The surface this binder covers is a patch of loops and helical segments on NapF, a ferredoxin-type protein from Ferrimonas, with polar and nonpolar side chains lying close together. The binder is a 94-residue miniprotein. Nothing here is measured: the complexes are predicted, and every effect on binding is judged from how their modelled interfaces score.

The target sequence, which may be one domain of the protein: MARSPLWRRASGRKAQVMRMPHLVSEEEFVDGCTRCHQCLSSCETGVIVIGDGGFPELDFDKAECSFCGQCAAACGEPLFRDSEQSPWPYRVALDDTCLTLQGIECRSCADACELAAISFKPSIGISHPILSAACNGCGACLSRCPSQSLSLQIPKEPVHD

The starting binder: SHYHLVAAKKLPNGNIKLYMESYDDNREFLFGIEVEKKEGYARAKAEILAIYEEDGEEVEKEAEVDLDFPKRGLSVQSIHDRHLEEAKRRLGLN

Predicted starting complex, target first:
């Protein structure tokens, strides 16, 4: 039996288009980007890929952002904000497909987080992940989530740090 | 055992569907597993496709494996391992 088209669709999880950290507004970026792809070539993790219209975007399926600043350093256009400012407002968010919310044990997101921004409380039953203000939005946990239940979103209430 | 959880989806009926693949003894196994929470246990209904080469030809075999799991210790690893073991038994691939 051939693989069904459903499995192909199920394997593709897409977030909203995200650009590099410290970037100017989307309008300014699209107007000023020369599509030279020096940012992609300089990216230490490989998170920068070529997106729609030839504009660079981030793909967290296989890589995370290390906030190294190489993309800003490589860009020949005034498209990046001051590196002393917050890189971006994105923080990880969890949806209801999380295996622990379905009664299946899992800790993969906490194991992937170098900042310890994801924790599990001791529990008699299955514990659920708790997301904290320590998250910097690097995206390392996204590809490690076996149910693809994590995404980067701008919090409704700002998270300190 | 070595597996890859390709995707998980919450179905309209509230159950979760797991899509997995794994390799065992040079055979590829594809899993579509619907997990339903019951009172005191979970039921996992799996459709499993085994794909491998035998005498230079590609062979595909299919099995349906329904297993019950205790709530305690339910994991993707345990769901995968028990379904793979039973599929191999039913398909004569031990």
């Amino acid at each position: 039996m051939a693989r069904s088209p459903l499995w192909r669709r199920a394997s593709g999880r897409k977030a909203q288009v995200m650009r590099m950290p410290h970037l100017v507004s989307e309008e300014e970026f699209v107007d000023g980007c020369t599509r030279c792809h020096q940012c992609l070539s300089s990216c230490e993790t490989g998170v920068i890929v070529i997106g729609d219209g030839g504009f660079p975007e981030l793909d967290f399926d296989k890589a995370e952002c290390s906030f190294c600043g190489q993309c800003a350093a490589a860009c020949g256009e005034p498209l990046f904000r001051d590196s002393e400012q917050s890189p971006w407002p994105y923080r990880v968010a969890l949806d209801d497909t999380c295996l622990t919310l379905q009664g299946i044990e899992c800790r993969s997101c906490a194991d992937a987080c170098e900042l310890a921004a994801i924790s599990f409380k001791p529990s008699i039953g299955i514990s659920h992940p708790i997301l904290s203000a320590a998250c910097n939005g690097c995206g390392a946990c996204l590809s490690r989530c076996p149910s693809q239940s994590l995404s980067l979103q701008i919090p409704k209430e700002p998270v300190h740090d | 055992s070595h597996y890859h959880l390709v995707a998980a989806k919450k179905l309209p009926n509230g159950n979760i569907k797991l899509y997995m693949e794994s390799y065992d003894d040079n055979r590829e196994f594809l899993f579509g597993i619907e997990v339903e929470k019951k009172e005191g246990y979970a039921r996992a209904k799996a459709e499993i496709l085994a794909i491998y080469e035998e005498d230079g030809e590609e062979v595909e075999k299919e099995a349906e494996v329904d297993l019950d799991f205790p709530k305690r210790g339910l994991s993707v690893q345990s769901i995968h391992d028990r379904h793979l073991e039973e599929a191999k038994r039913r398909l004569g691939l031990n």

The start has no reliable predicted position on NapF. It serves as the first reference, meaning the best design so far, on which each mutant is built and against which it is compared. Replacements are always in the binder.

## Mutant 1: A7F/V76N

A7F in strand 2, together with V76N in helix 1, ranks lower than the start. One adds an aromatic ring and the other turns a nonpolar side chain into an amide. Neither design docks convincingly, so there are no trustworthy contacts to explain the drop. The start remains the reference.

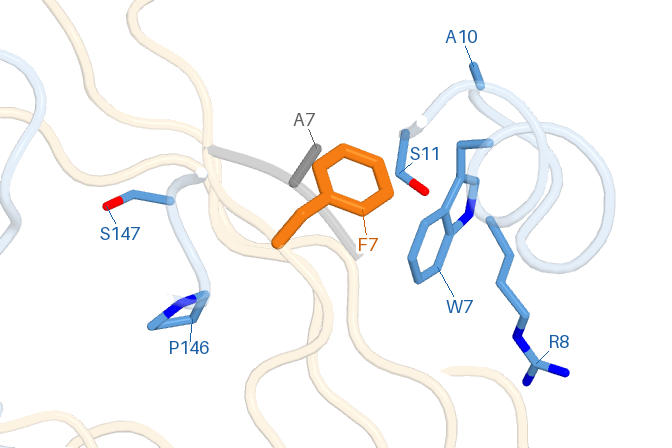
A7F is shown with the old side chain in gray, the new one in orange and target residues, including W7, P146 and S147, in blue. Only one of the repeated predictions is pictured each time, with dashes for its possible hydrogen bonds; the text follows the consensus of the predictions, so the two can differ.

## Mutant 2: E62D

E62D, in strand 6, leaves the ranking essentially unchanged. The acidic side chain loses a methylene and keeps its charge, and the binder still finds no definite place on the target. The replacement is dropped.

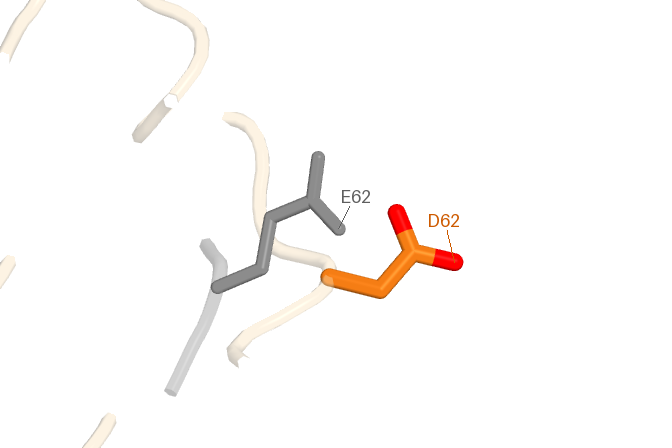
E62D is shown with the old binder laid onto the new pose and no target residue near enough to draw.

## Mutant 3: V6P/K10Y

V6P, in the loop before strand 2, and K10Y, within that strand, are together predicted to improve binding. For the first time the binder takes a well-defined position. Its Y10 hydrogen-bonds to the backbone of target T97 and C98 and lies against T97 and Q102, while its P6 only grazes target P146.

Tyrosine plausibly suits this spot because it offers a broad, rigid face and a hydroxyl that can reach exposed backbone, whereas lysine is flexible and charged. Proline may help by stiffening the loop, however, and the two effects cannot be separated. Both are carried into the new reference.

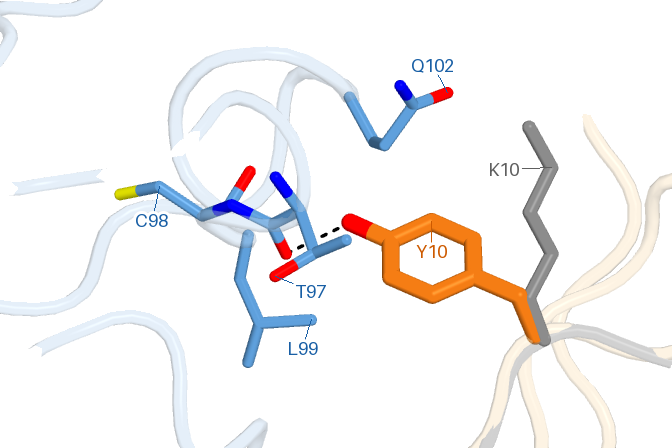
K10Y is shown beside target T97, C98, L99 and Q102, with the old binder laid onto the new pose.

## Mutant 4: L74I

With L74I, in the loop leading into helix 1, the design ranks lower. In the reference, binder L74 rests on target I104 and makes a main-chain hydrogen bond with E105; with isoleucine, the placement of the whole binder becomes uncertain. The two residues are equal in size and similarly hydrophobic, so shape is the likely issue. Isoleucine branches next to the backbone, which may spoil either the fit against I104 or the main-chain pairing. Leucine stays.

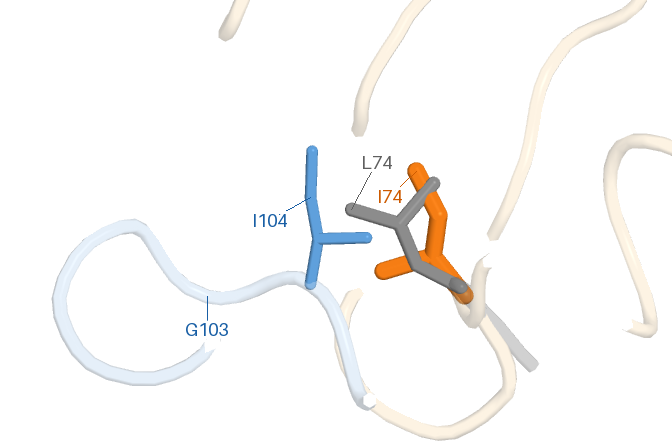
L74I is shown next to target G103 and I104.

## Mutant 5: Y10K/K71L

Combining Y10K in strand 2 with K71L in a loop is predicted to impair binding severely. The tyrosine's contacts with target T97, C98 and Q102 go, and the binder no longer has a dependable pose. Binder K71 had no consistent contact with the target, which makes the lost tyrosine the likelier cause, although K71L is not tested alone. P6 is still present and does not hold the pose in this mutant. Neither replacement is kept.

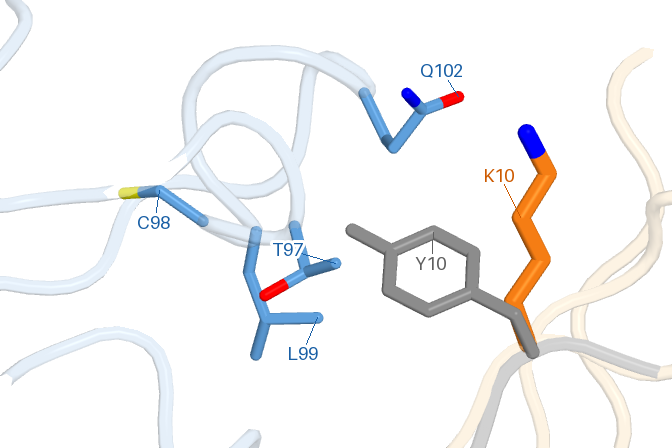
Y10K is shown near target T97, C98, L99 and Q102, with the mutant laid onto the earlier design's pose.

## Mutant 6: A8L

The single replacement A8L, in strand 2, ranks far lower. Binder A8 nestles among target L99, P146 and S147, and its backbone hydrogen-bonds to that of P146. With leucine there, the prediction cannot settle on a docked position. The natural inference is that a methyl group already fills the available space, and that a larger side chain pushes the two backbones apart. The reference keeps its alanine.

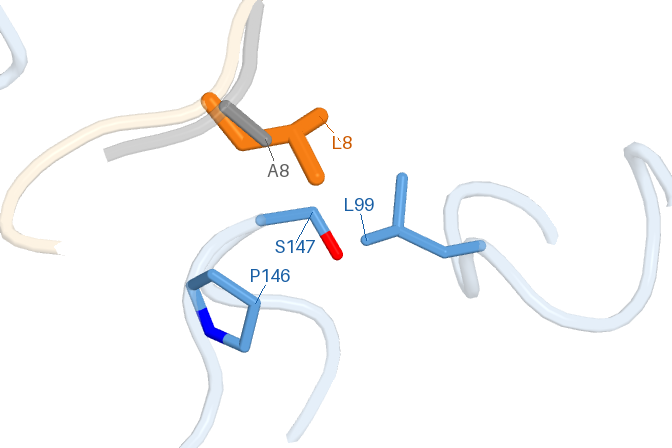
A8L is shown among target L99, P146 and S147, with the mutant laid onto the earlier design's pose.

## Mutant 7: L5I/I79E

L5I in the N-terminal loop, paired with I79E in helix 1, makes no appreciable difference to the ranking. Binder I5 leans on target P146 just as leucine did. I79 only brushed target I104, and the glutamate makes no lasting contact.

Nearby, the interface rearranges. Binder I16 trades target L99 for I104, S75 goes from packing against target E105 to hydrogen-bonding with it, and V76 loses its main-chain bond to E105. These gains and losses may roughly cancel. The reference is unchanged.

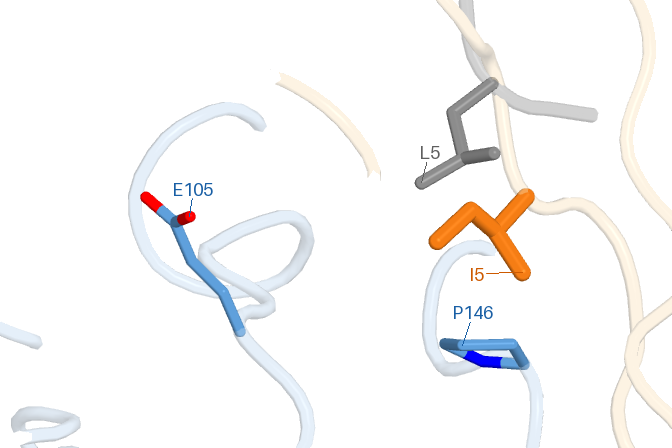
L5I is shown with target E105 and P146.

## Mutant 8: K9Q/L74Y

Predicted binding is impaired by K9Q in strand 2 together with L74Y in the loop before helix 1. Binder K9 had no regular partner on the target, whereas L74 engaged both I104 and the backbone of E105. The mutant cannot be placed with confidence. Tyrosine may be too bulky for the leucine's position, consistent with the sensitivity to shape suggested by L74I, but K9Q could contribute. Both are discarded.

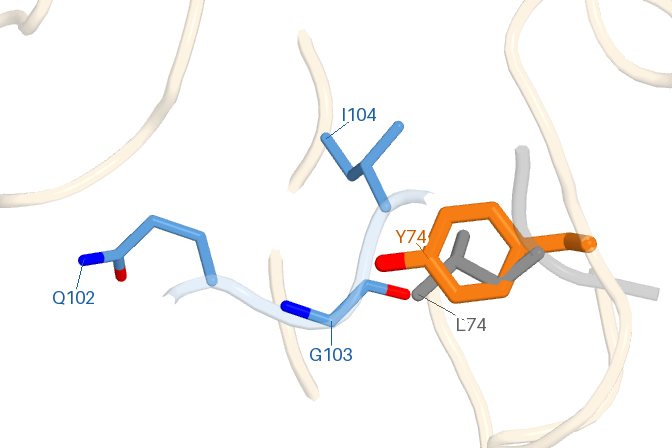
L74Y is shown beside target Q102, G103 and I104.

## Mutant 9: L5Y

On its own, L5Y in the N-terminal loop is predicted to improve binding. The old leucine lay against target P146, while the tyrosine makes only glancing contact with target W7, hardly enough to explain the gain. The binder shifts as a whole, though. Its P6 now sits properly on P146, its H4 meets target S143, and its H2 reaches target K62. The benefit therefore seems to come from reseating the N-terminal segment. This mutant becomes the reference.

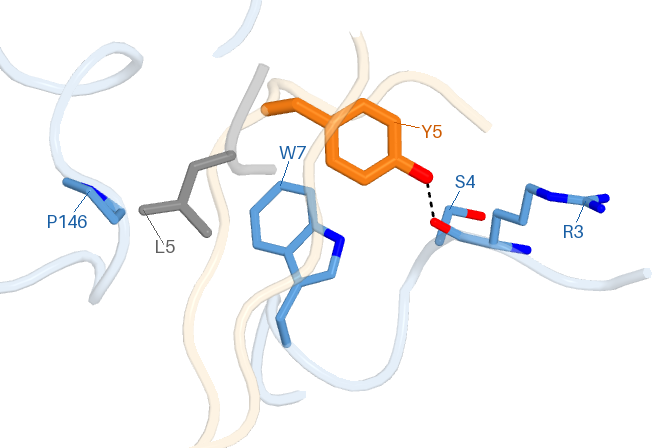
L5Y is shown with target R3, S4, W7 and P146.

## Mutant 10: A7R/E21H

The pair A7R in strand 2 and E21H in strand 3 ranks higher than the reference. Neither residue does much directly. Binder A7 skimmed target P146, R7 skims P146 and Q148, and position 21 has no persistent contact before or after.

The pose moves again, and binder Y5 now lies against target R144 and hydrogen-bonds to it. Tyrosine is a good partner for arginine, offering both a flat ring and a polar hydroxyl. In exchange, binder H2, H4 and Y19 let go of target K62, S143 and W7, respectively. The new Y5 interaction may account for the gain, but which replacement brings it about is unknown. Both go forward in the new reference.

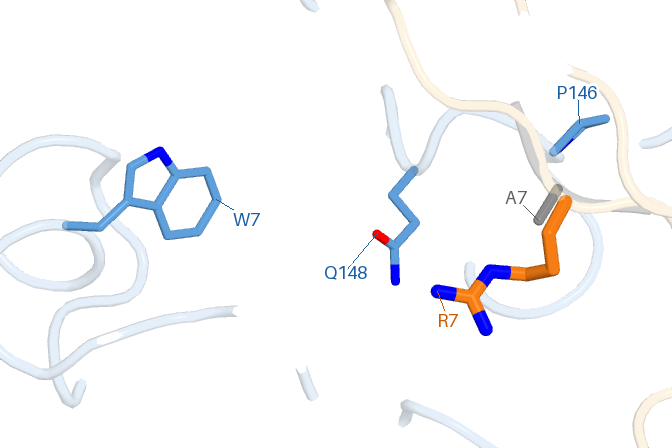
A7R is shown near target W7, P146 and Q148.

## Mutant 11: L74N/S75Y

L74N/S75Y, at adjacent positions in the loop before helix 1, is predicted to impair binding greatly. The reference sets L74 against target I104 and S75 against E105, with a main-chain bond from L74 to E105. The mutant has no credible docking arrangement. Asparagine is a poor substitute for leucine against a hydrocarbon side chain, and tyrosine needs much more room than serine, so either or both could be responsible. The reference stands.

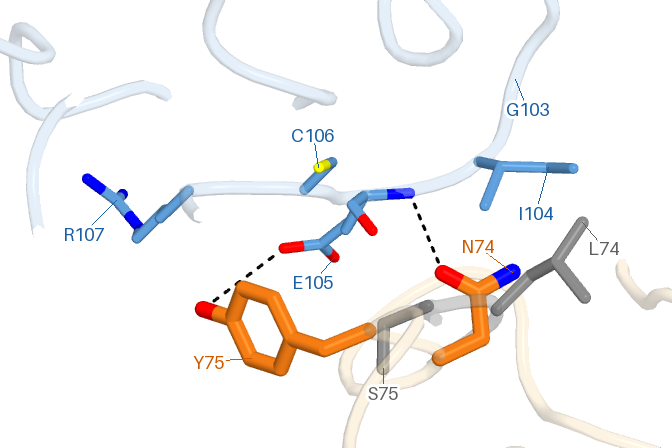
L74N and S75Y are shown along the target stretch from G103 to R107.

## Mutant 12: R7T

R7T, in strand 2, ranks about level with the reference. Threonine makes the same marginal contacts with target P146 and Q148 as arginine. Neither the positive charge nor the long reach of R7 seems necessary, which argues against a specific arginine interaction as the source of the gain in mutant 10. With no advantage from the change, R7 is retained.

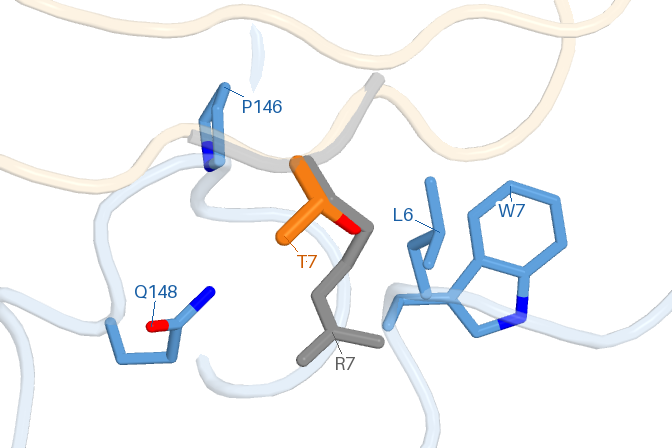
R7T is shown near target L6, W7, P146 and Q148, with the old binder laid onto the new pose.

## Mutant 13: L18F

Introducing L18F in strand 3 is predicted to improve binding. Binder L18 scarcely reached target L99, whereas the phenylalanine packs against both L99 and I104. The larger ring appears to fill spare room over these nonpolar side chains. Compare A8L, where added bulk also faces L99 but the original residue was already in close contact. F18 joins the reference.

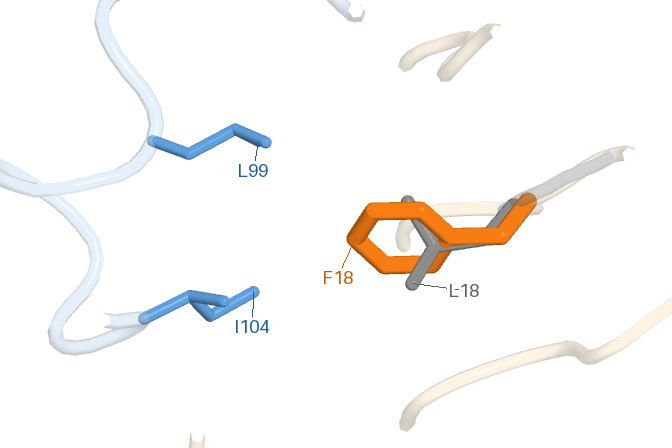
L18F is shown with target L99 and I104.

## Mutant 14: L74T/S75H

L74T/S75H, in the loop before helix 1, ranks lower. The binder docks, but in a different pose. Its T74 keeps the main-chain bond to target E105, and H75 lies against E105 as serine did, but the packing of position 74 on target I104 is gone. Threonine is shorter and more polar than leucine and, like isoleucine, branches next to the backbone. The backbone bond alone seems not to replace the leucine's fit, although H75 may share responsibility. Neither replacement is adopted.

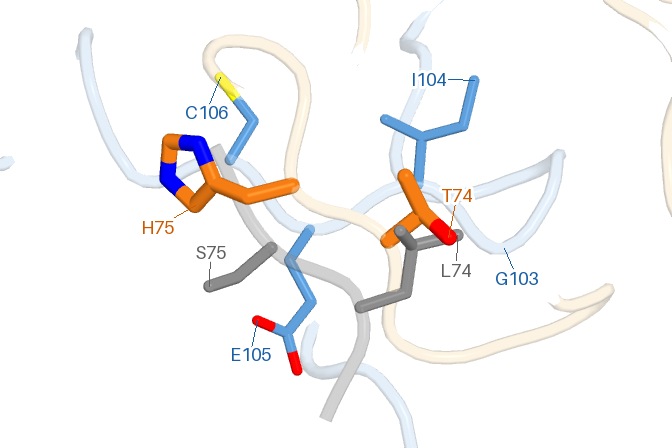
L74T and S75H are shown beside target G103, I104, E105 and C106.

## Mutant 15: Y5L/Y10W

With Y5L in the N-terminal loop and Y10W in strand 2, the design ranks far lower. Binder L5 only just reaches target R144, losing the tyrosine's hydrogen bond and close packing. W10 preserves the hydrogen bond to the backbone of target T97 and the contacts with T97 and Q102.

Elsewhere, binder A8 comes off target L99 and I16 comes off Q102, and a new salt bridge from binder R7 to target D61 does not compensate. Losing Y5 is a plausible cause, in keeping with mutant 9, but the larger tryptophan might also displace its neighbours. Both replacements are rejected.

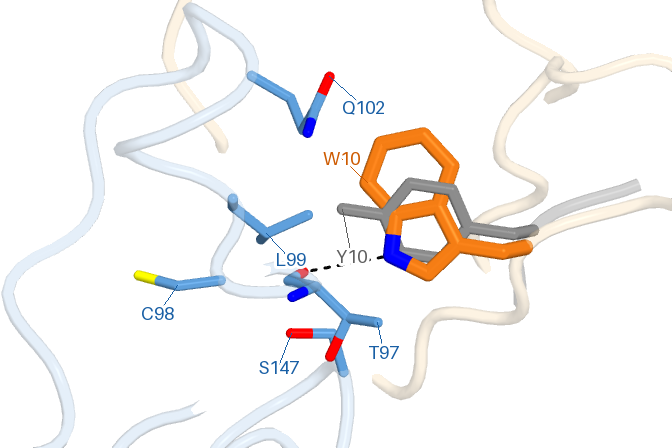
Y10W is shown with target T97, C98, L99, Q102 and S147.

## The final design

The best design overall is mutant 13, which carries L5Y/V6P/A7R/K10Y/L18F/E21H. It ranks far higher than the start, and its interface is predicted with confidence.

Its sequence: SHYHYPRAKYLPNGNIKFYMHSYDDNREFLFGIEVEKKEGYARAKAEILAIYEEDGEEVEKEAEVDLDFPKRGLSVQSIHDRHLEEAKRRLGLN

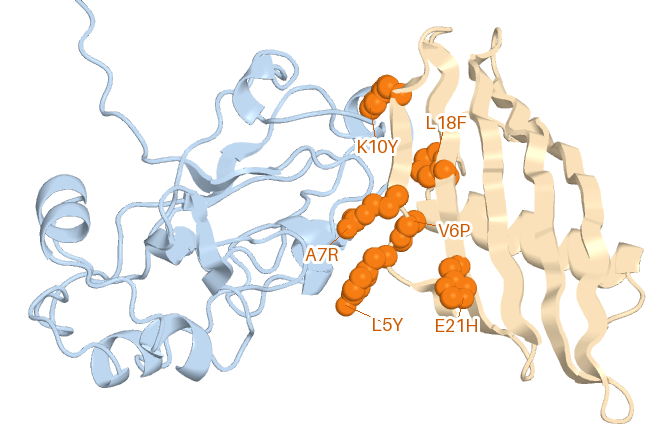
The final complex is shown with the target in pale blue, the binder in pale orange and side chains that differ from the start as orange spheres.

## What this surface wants

The predictions favor a binder that covers target L99 and I104 with nonpolar side chains and hydrogen-bonds to the exposed backbone around them. Binder position 8 should stay small, with alanine fitting among target L99, P146 and S147 while its main chain pairs with P146. Position 18 benefits from phenylalanine, which spans L99 and I104, and binder I16 adds packing on L99 and Q102.

Tyrosine is favored at binder position 5, against target R144, and at position 10, against Q102 and the side chain and backbone of T97. The evidence for Y10 comes only from paired replacements. Position 7 accepts arginine or threonine about equally, even though R7 hydrogen-bonds to the backbone of target S143 in the final model.

The predictions also favor leaving binder L74, S75 and V76 as they are. L74 and V76 pair with the main chain of target E105, while the three residues lie against I104, E105 and C106, respectively. Every mutant that replaces L74 ranks lower, even the conservative L74I. The changes to avoid are added bulk at position 8, reshaping the leucine at 74, and giving up the tyrosines at 5 and 10.